Side-chain replacements in a minibinder against a luciferase domain-containing protein

The surface this binder covers is mostly loops, with charged side chains scattered among hydrophobic ones. It belongs to a luciferase domain-containing protein from Actinomycetes, and the binder is a 67-residue chain with three helices.

Target sequence: MAVDLSVLPPRKGPRPETTGREIPHDQLEDFSPPEIRDALVERAQRLPGVFTSPSLVSEPGSLALRLNRSNRPFLAFLHPSVDEFGHIHRSGFMHLAVPVEALPALTELGWIEPHPITRRAEFPDSIVMLYAPRDEDELEVAFTVLQASYEQAVA

Starting binder: SILSLKELNQLYAKYAKEIDGILQKYDDAVEKGGIPYKDAVHQQNKDFEKLMDENPEDALDLQNLLI

Co-folded model of the target and the binder:
């Protein structure tokens, strides 16, 4: 883990509206332009060992980021039974298992909110929504957080 | 409860038509019906809640498919 997530720039503007405590948990505004979402997907696909598929644990349309590993640390994946460490929704937001030590900083900087499934003790506390990147600067932030999640998942 | 991969696949197979139907209904409502996207998403989530209420034996397990 080489990147200190607390040095990321704060997200500009107000937090986007989301469905909050509802499951499914969706971002409702401030979506990625298609070219930014496509760039996020392309970068994710270049991470060594990552492959994509329809999500195993999300609503249809979410693109799963998977590792094909049997050794799956509990906090590093979205569900204990699958190799999905995150997924990218069609509008560009993600659900992602992030390092739990980064949760306070990422929250204060305005990039994440907890997934409501974390209220259930059998699911990892690490699962967050990462808000959709709106431009190339936010794409760099989103990919930096994604890399941290990936590095935790492959460790 | 946490489902095994086999149980996830079985649960998805059991509810795929209902899940796909709910999603298509609200895609259509936005595309054809002029329903604001935010309202459609909230109404979609109420339909998922109704699905869970109608199938209480599977309600908590269905959240495994909706992370």
């Amino acid at each position: 883990m080489a990147v200190d997530l607390s040095v990321l720039p704060p997200r500009k503007g107000p937090r986007p509206e989301t469905t909050g405590r509802e499951i499914p948990h969706d971002q409702l505004e401030d979506f990625s332009p298609p070219e930014i979402r496509d760039a996020l997907v392309e970068r994710a696909q270049r991470l060594p060992g990552v492959f994509t598929s329809p999500s195993l644990v999300s609503e249809p349309g979410s693109l799963a980021l998977r590792l094909n590993r049997s050794n799956r640390p509990f906090l590093a994946f979205l569900h204990p039974s699958v190799d999905e460490f995150g997924h990218i929704h069609r509008s560009g937001f993600m659900h992602l298992a992030v390092p739990v030590e980064a949760l306070p900083a990422l929250t204060e900087l305005g990039w994440i909110e907890p997934h409501p499934i974390t209220r259930r003790a059998e699911f990892p506390d690490s699962i967050v929504m990462l808000y959709a990147p709106r431009d190339e600067d936010e794409l760099e932030v989103a990919f930096t957080v994604l890399q941290a999640s990936y590095e935790q998942a492959v460790a | 409860s946490i489902l095994s991969l086999k149980e996830l696949n079985q649960l998805y197979a059991k509810y795929a038509k209902e899940i796909d139907g709910i999603l298509q209904k609200y895609d259509d409502a936005v595309e054809k019906g002029g329903i604001p996207y935010k309202d459609a998403v909230h109404q979609q989530n109420k339909d998922f809640e109704k699905l869970m209420d109608e199938n209480p034996e599977d309600a908590l397990d269905l959240q495994n498919l909706l992370i």

All structures and outcomes here are computed, and none has been checked by experiment. Each variant is built on and compared with the baseline, the best design so far. Replacements are always in the binder.

1. What happens with serine 4 to leucine and leucine 65 to glutamine? Prediction: the pair is harmful. Leu4 settles against target Ser81 and Val82, and Gln65 keeps the backbone hydrogen bond to target Ser58. However, binder Ser1 and Ile2 lose contact with target Glu122, which may outweigh the new packing.

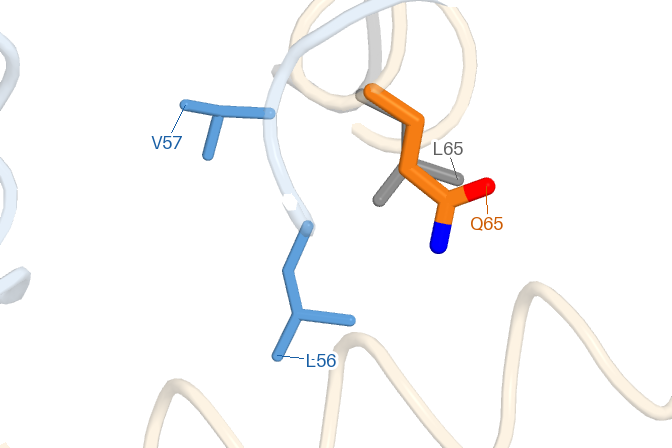
Leucine 65 to glutamine near target Leu56 and Val57, with the old side chain gray, the new one orange and target residues blue. These views use one predicted model apiece and draw its polar contacts as dashes; the discussion ignores those that don't recur across predictions.

2. How do asparagine 45 to glutamine and leucine 60 to glutamate fare? Prediction: they are very damaging. Asn45, in helix 2, hydrogen-bonds to target Glu22 and the Pro24 backbone, while the longer glutamine keeps only the second bond. Glu60 gains a salt bridge to target Arg120 but sits near the like charge of target Glu122.

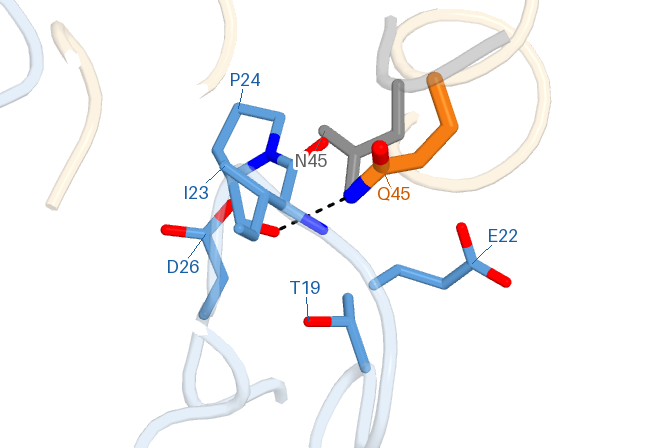
Asparagine 45 to glutamine near target Glu22 and Pro24.

3. What about leucine 8 to tyrosine with tyrosine 37 to lysine? Prediction: this variant is far inferior by the score. In the baseline, Leu8 rests on target His79, and Tyr37 on target Leu28 and Phe31. The variant cannot be placed reliably on the target, so its contacts are unknown.

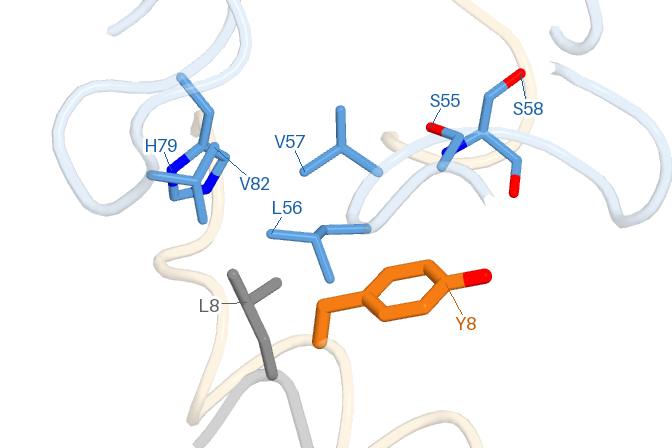
Leucine 8 to tyrosine, overlaid on the baseline pose, near target Val57 and His79.

4. Do glutamine 44 to methionine and leucine 65 to phenylalanine help? Prediction: together they are damaging. Met44, like the glutamine, only grazes the target. Phe65, in helix 3, loses the backbone hydrogen bond to target Ser58 and finds little packing in return.

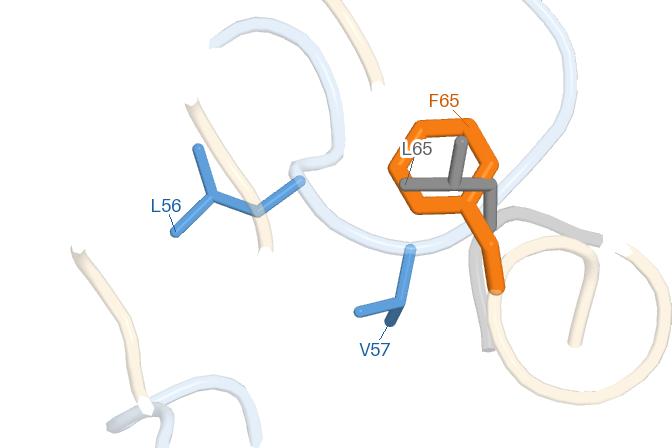
Leucine 65 to phenylalanine near target Leu56 and Val57.

5. What follows from isoleucine 2 to lysine and leucine 60 to proline? Prediction: the pair is tolerated, with about the same result, and the baseline stays. Lys2 retains the isoleucine's contact with target Pro80 but leaves Glu122 and Phe123. Binder position 60 stops packing against target Arg120 while keeping its backbone hydrogen bond there.

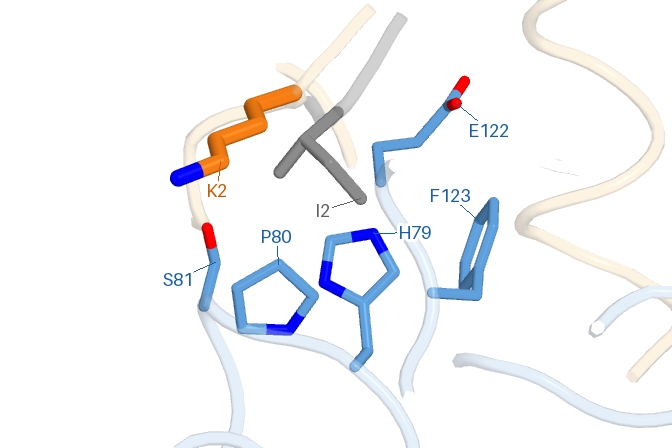
Isoleucine 2 to lysine near target Pro80, Glu122 and Phe123.

6. How about asparagine 9 to lysine with glutamine 63 to leucine? Prediction: the pair is advantageous, and both enter the baseline. In helix 3, Leu63 trades a hydrogen bond to target Arg120 for packing and stays against target Ile23 and Ile117, plausible partners for a hydrophobic side chain. Position 9 has no lasting target contact before or after, but its contribution cannot be excluded.

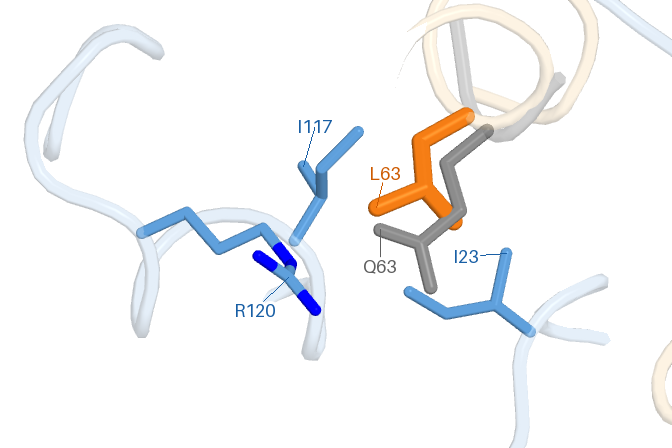
Glutamine 63 to leucine near target Ile23, Ile117 and Arg120.

7. What do isoleucine 19 to leucine and leucine 63 to phenylalanine do? Prediction: they make the design inferior by the score. Both positions keep their packing partners, but binder Asn64 switches its hydrogen bond from target His79 to Arg120. The larger ring may disturb its neighbor.

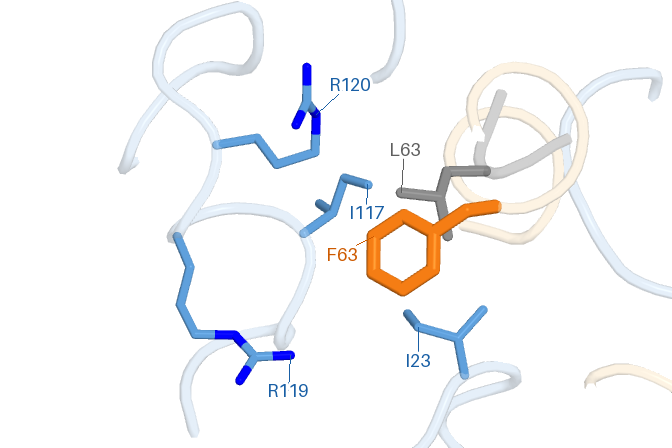
Leucine 63 to phenylalanine near target Ile23, Ile117 and Arg120.

8. Does the design benefit from aspartate 20 to proline and leucine 66 to isoleucine? Prediction: the combination is harmful. Binder Pro20 packs more closely against target Pro60, but Ile66, in the tail, loses the backbone hydrogen bond to target Val57. Proline may also strain helix 1.

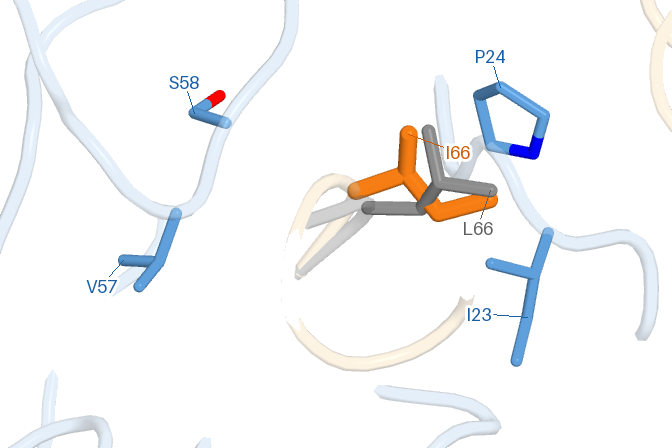
Leucine 66 to isoleucine near target Ile23, Pro24 and Val57.

9. What comes of leucine 65 to threonine and isoleucine 67 to leucine? Prediction: this pair is damaging. Thr65 regains the backbone bond to target Ser58, while Leu67 loses its own bond there and exchanges packing against target His79 and Ile127 for Ile117. Side-chain shape may matter at the binder's last residue.

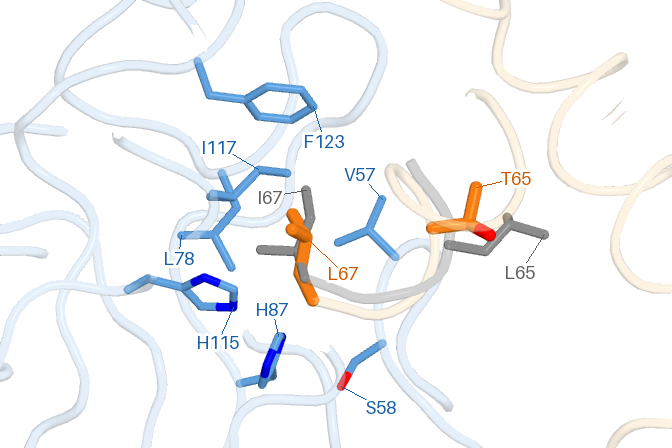
Isoleucine 67 to leucine and leucine 65 to threonine near target Val57, Ser58 and Phe123.

10. How do histidine 42 to arginine and asparagine 64 to glutamate compare? Prediction: they are harmless, bring no clear gain and are not kept. Arg42 gives up the histidine's contacts with target Thr19, Glu22 and Leu28 for a salt bridge to Glu17. Glu64 keeps the hydrogen bond to target His79 and adds a salt bridge to Arg120. Gains and losses may cancel.

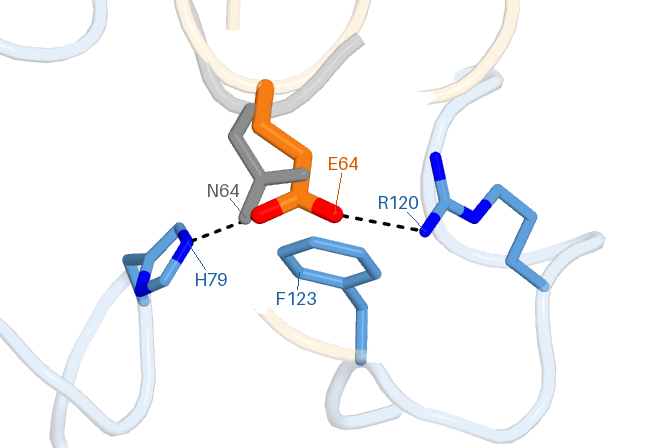
Asparagine 64 to glutamate near target His79, Arg120 and Phe123.

11. What about histidine 42 to asparagine with asparagine 45 to tyrosine? Prediction: the effect is very harmful. The smaller Asn42 has no stable hold on the target. Tyr45 lies against target Arg21 and Pro24 but makes neither of the asparagine's hydrogen bonds, so helix 2 loses polar contacts on adjacent turns.

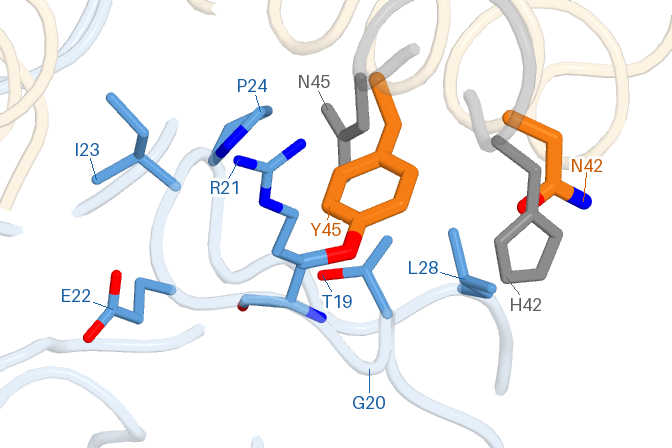
Asparagine 45 to tyrosine and histidine 42 to asparagine near target Thr19, Glu22 and Pro24.

12. Do serine 1 to lysine and asparagine 45 to tryptophan help? Prediction: by the score, the result is far inferior. Lys1 preserves the backbone hydrogen bond to target Glu122. Trp45 touches target Glu22 but loses both hydrogen bonds, making it the likelier cause.

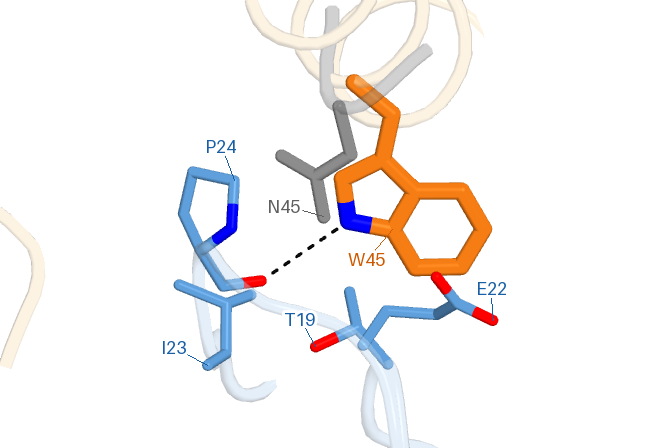
Asparagine 45 to tryptophan near target Glu22 and Pro24.

13. What happens with isoleucine 2 to phenylalanine and asparagine 45 to glutamine? Prediction: they are strongly damaging. Phe2 reaches target Phe74 but leaves His79 and Phe123. Gln45 again misses the hydrogen bond to target Glu22, suggesting that one extra carbon misplaces the amide.

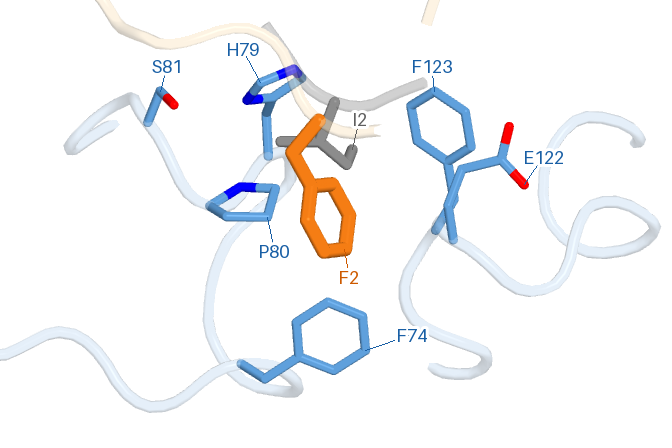
Isoleucine 2 to phenylalanine near target Phe74, Pro80 and Glu122.

14. How do histidine 42 to tryptophan and asparagine 45 to tyrosine fare? Prediction: the pair is harmful. Trp42 keeps the histidine's packing without its hydrogen bond. Tyr45 bonds to target Glu22 but not the Pro24 backbone. The retained contacts may explain why the loss is smaller than in variant 11.

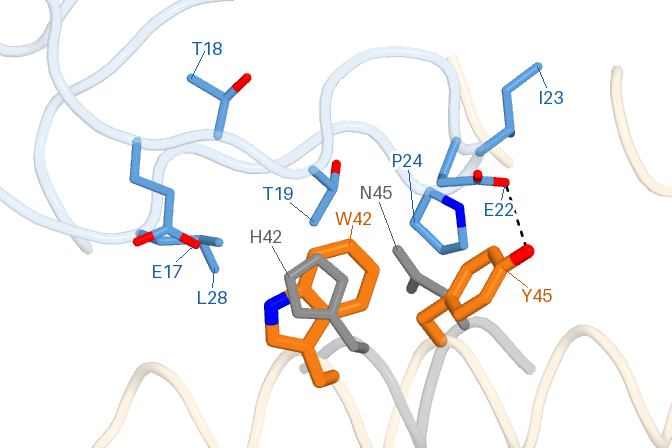
Histidine 42 to tryptophan and asparagine 45 to tyrosine near target Thr19, Glu22 and Leu28.

15. What follows from leucine 3 to phenylalanine and leucine 65 to glutamine? Prediction: this variant is far inferior by the score. Phe3 keeps the backbone bond to target Ser81, and position 65 only brushes the target before and after. Some packing is lost elsewhere, but the contacts do not explain so large a drop.

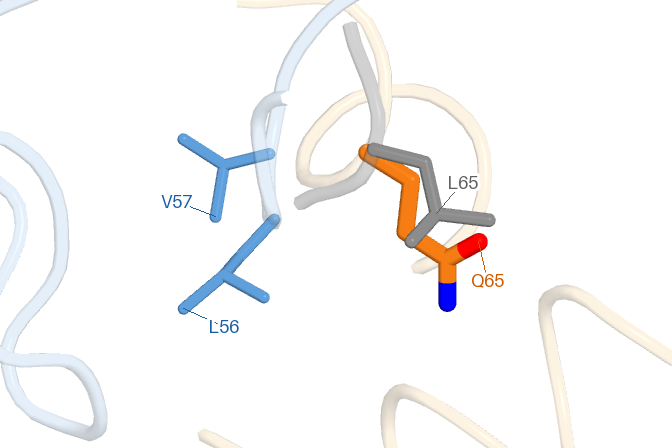
Leucine 65 to glutamine near target Leu56 and Val57.

16. What do asparagine 45 to methionine and isoleucine 67 to asparagine do? Prediction: together they are very damaging. Methionine cannot reproduce the amide's hydrogen bonds. Polar Asn67 contacts only target Ile117, losing the isoleucine's backbone bonds and its largely hydrophobic seat among target Val57, Leu78, His79, Phe123 and Ile127.

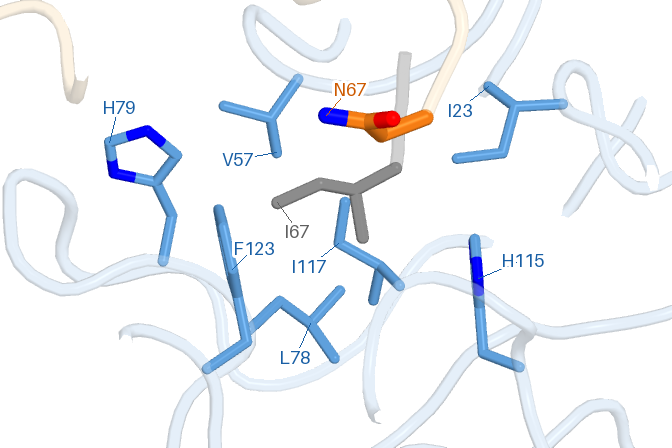
Isoleucine 67 to asparagine near target Val57, Ile117 and Phe123.

17. How about valine 41 to methionine with isoleucine 67 to alanine? Prediction: the combination is severely harmful. Met41 keeps the valine's partners, target Asp26 and Leu28. Ala67 contacts target His115 and Ile117 but loses the backbone pairing with target Val57, and is probably too small to fill the isoleucine's place.

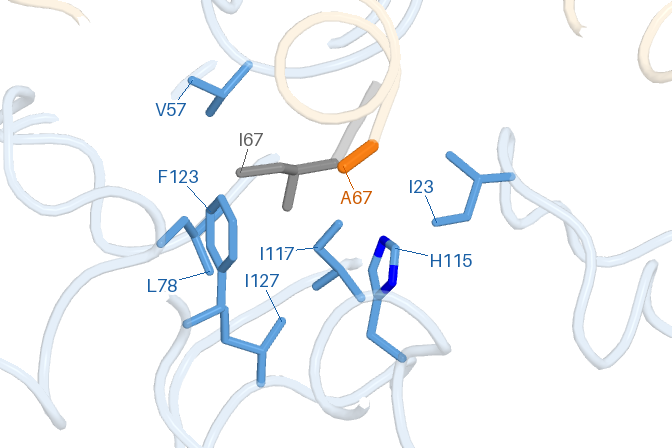
Isoleucine 67 to alanine near target Val57, His115 and Ile117.

18. What comes of tyrosine 26 to arginine and leucine 63 to glutamine? Prediction: this variant is superior by the score and becomes the baseline. Where Tyr26 has no lasting contact, Arg26 links helix 1 to target Glu59 by a salt bridge, despite the like charge of target Arg90 nearby. Gln63 restores the original hydrogen bond to target Arg120. Binder Asp27 and Gln44 also engage target Arg90 and Asp26, respectively, so the gain may reflect a wider polar network.

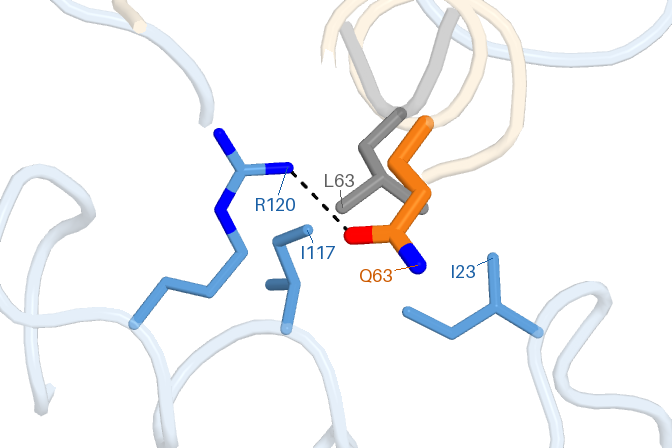
Leucine 63 to glutamine near target Ile23, Ile117 and Arg120.

19. Does the design benefit from leucine 23 to histidine and arginine 26 to lysine? Prediction: the pair is tolerated, roughly level with the baseline, and is not kept. His23 retains the leucine's packing against target Glu59 and adds target Pro60. Lys26 preserves the salt bridge, suggesting that either positive side chain can serve.

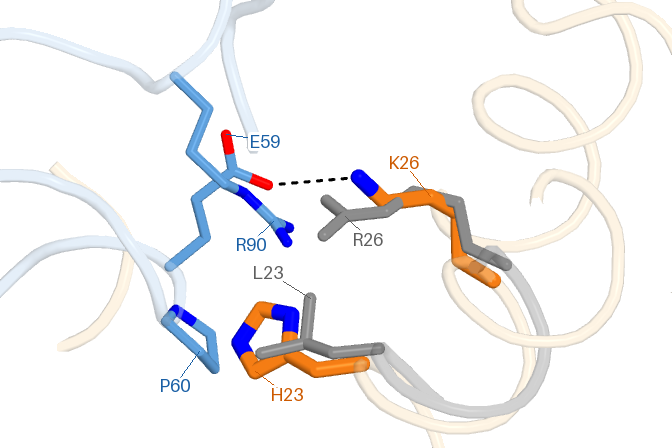
Arginine 26 to lysine and leucine 23 to histidine near target Glu59, Pro60 and Arg90.

The best design overall is variant 18: SILSLKELKQLYAKYAKEIDGILQKRDDAVEKGGIPYKDAVHQQNKDFEKLMDENPEDALDLQNLLI

It is far superior to the start by the score, and its interface is predicted with confidence. Because position 63 returns to glutamine, the only net replacements are asparagine 9 to lysine and tyrosine 26 to arginine. Only Arg26 contacts the target steadily, but no variant isolates either replacement.

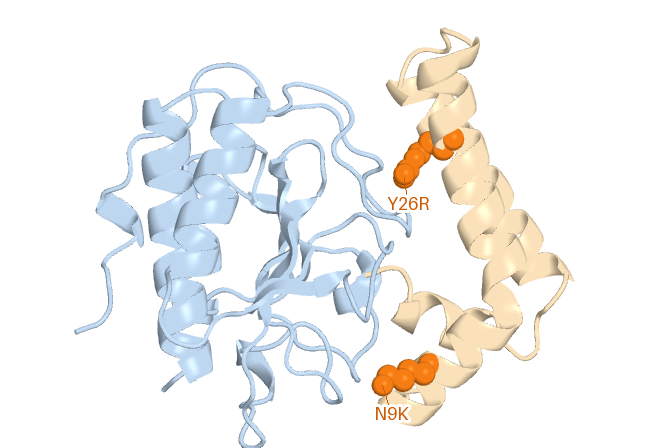
The final complex, with the target pale blue, the binder pale orange and side chains that differ from the start as orange spheres.

What does this target want from a binder? Since replacements come in pairs, preferences at single positions are inferences. The predictions most clearly favor asparagine at binder position 45, the only residue tried that hydrogen-bonds to both target Glu22 and the Pro24 backbone. They also favor isoleucine at 67, packed against target Val57 and Phe123, with the binder's tail paired to the Val57 backbone. Every variant that changes either position is inferior, as is every one that replaces binder Leu65, for less obvious reasons.

Around these anchors, the favored design packs binder Ile2, Tyr37, Val41 and Phe48 against the target's loops and hydrogen-bonds through Gln63 and Asn64. It also matches charges, with a positive residue at binder position 26 facing target Glu59, and binder Lys38 facing target Glu17 and Glu29. The predictions argue against longer or aromatic side chains at 45, small or polar ones at 67, and giving up the tail's backbone hydrogen bonds for extra packing elsewhere.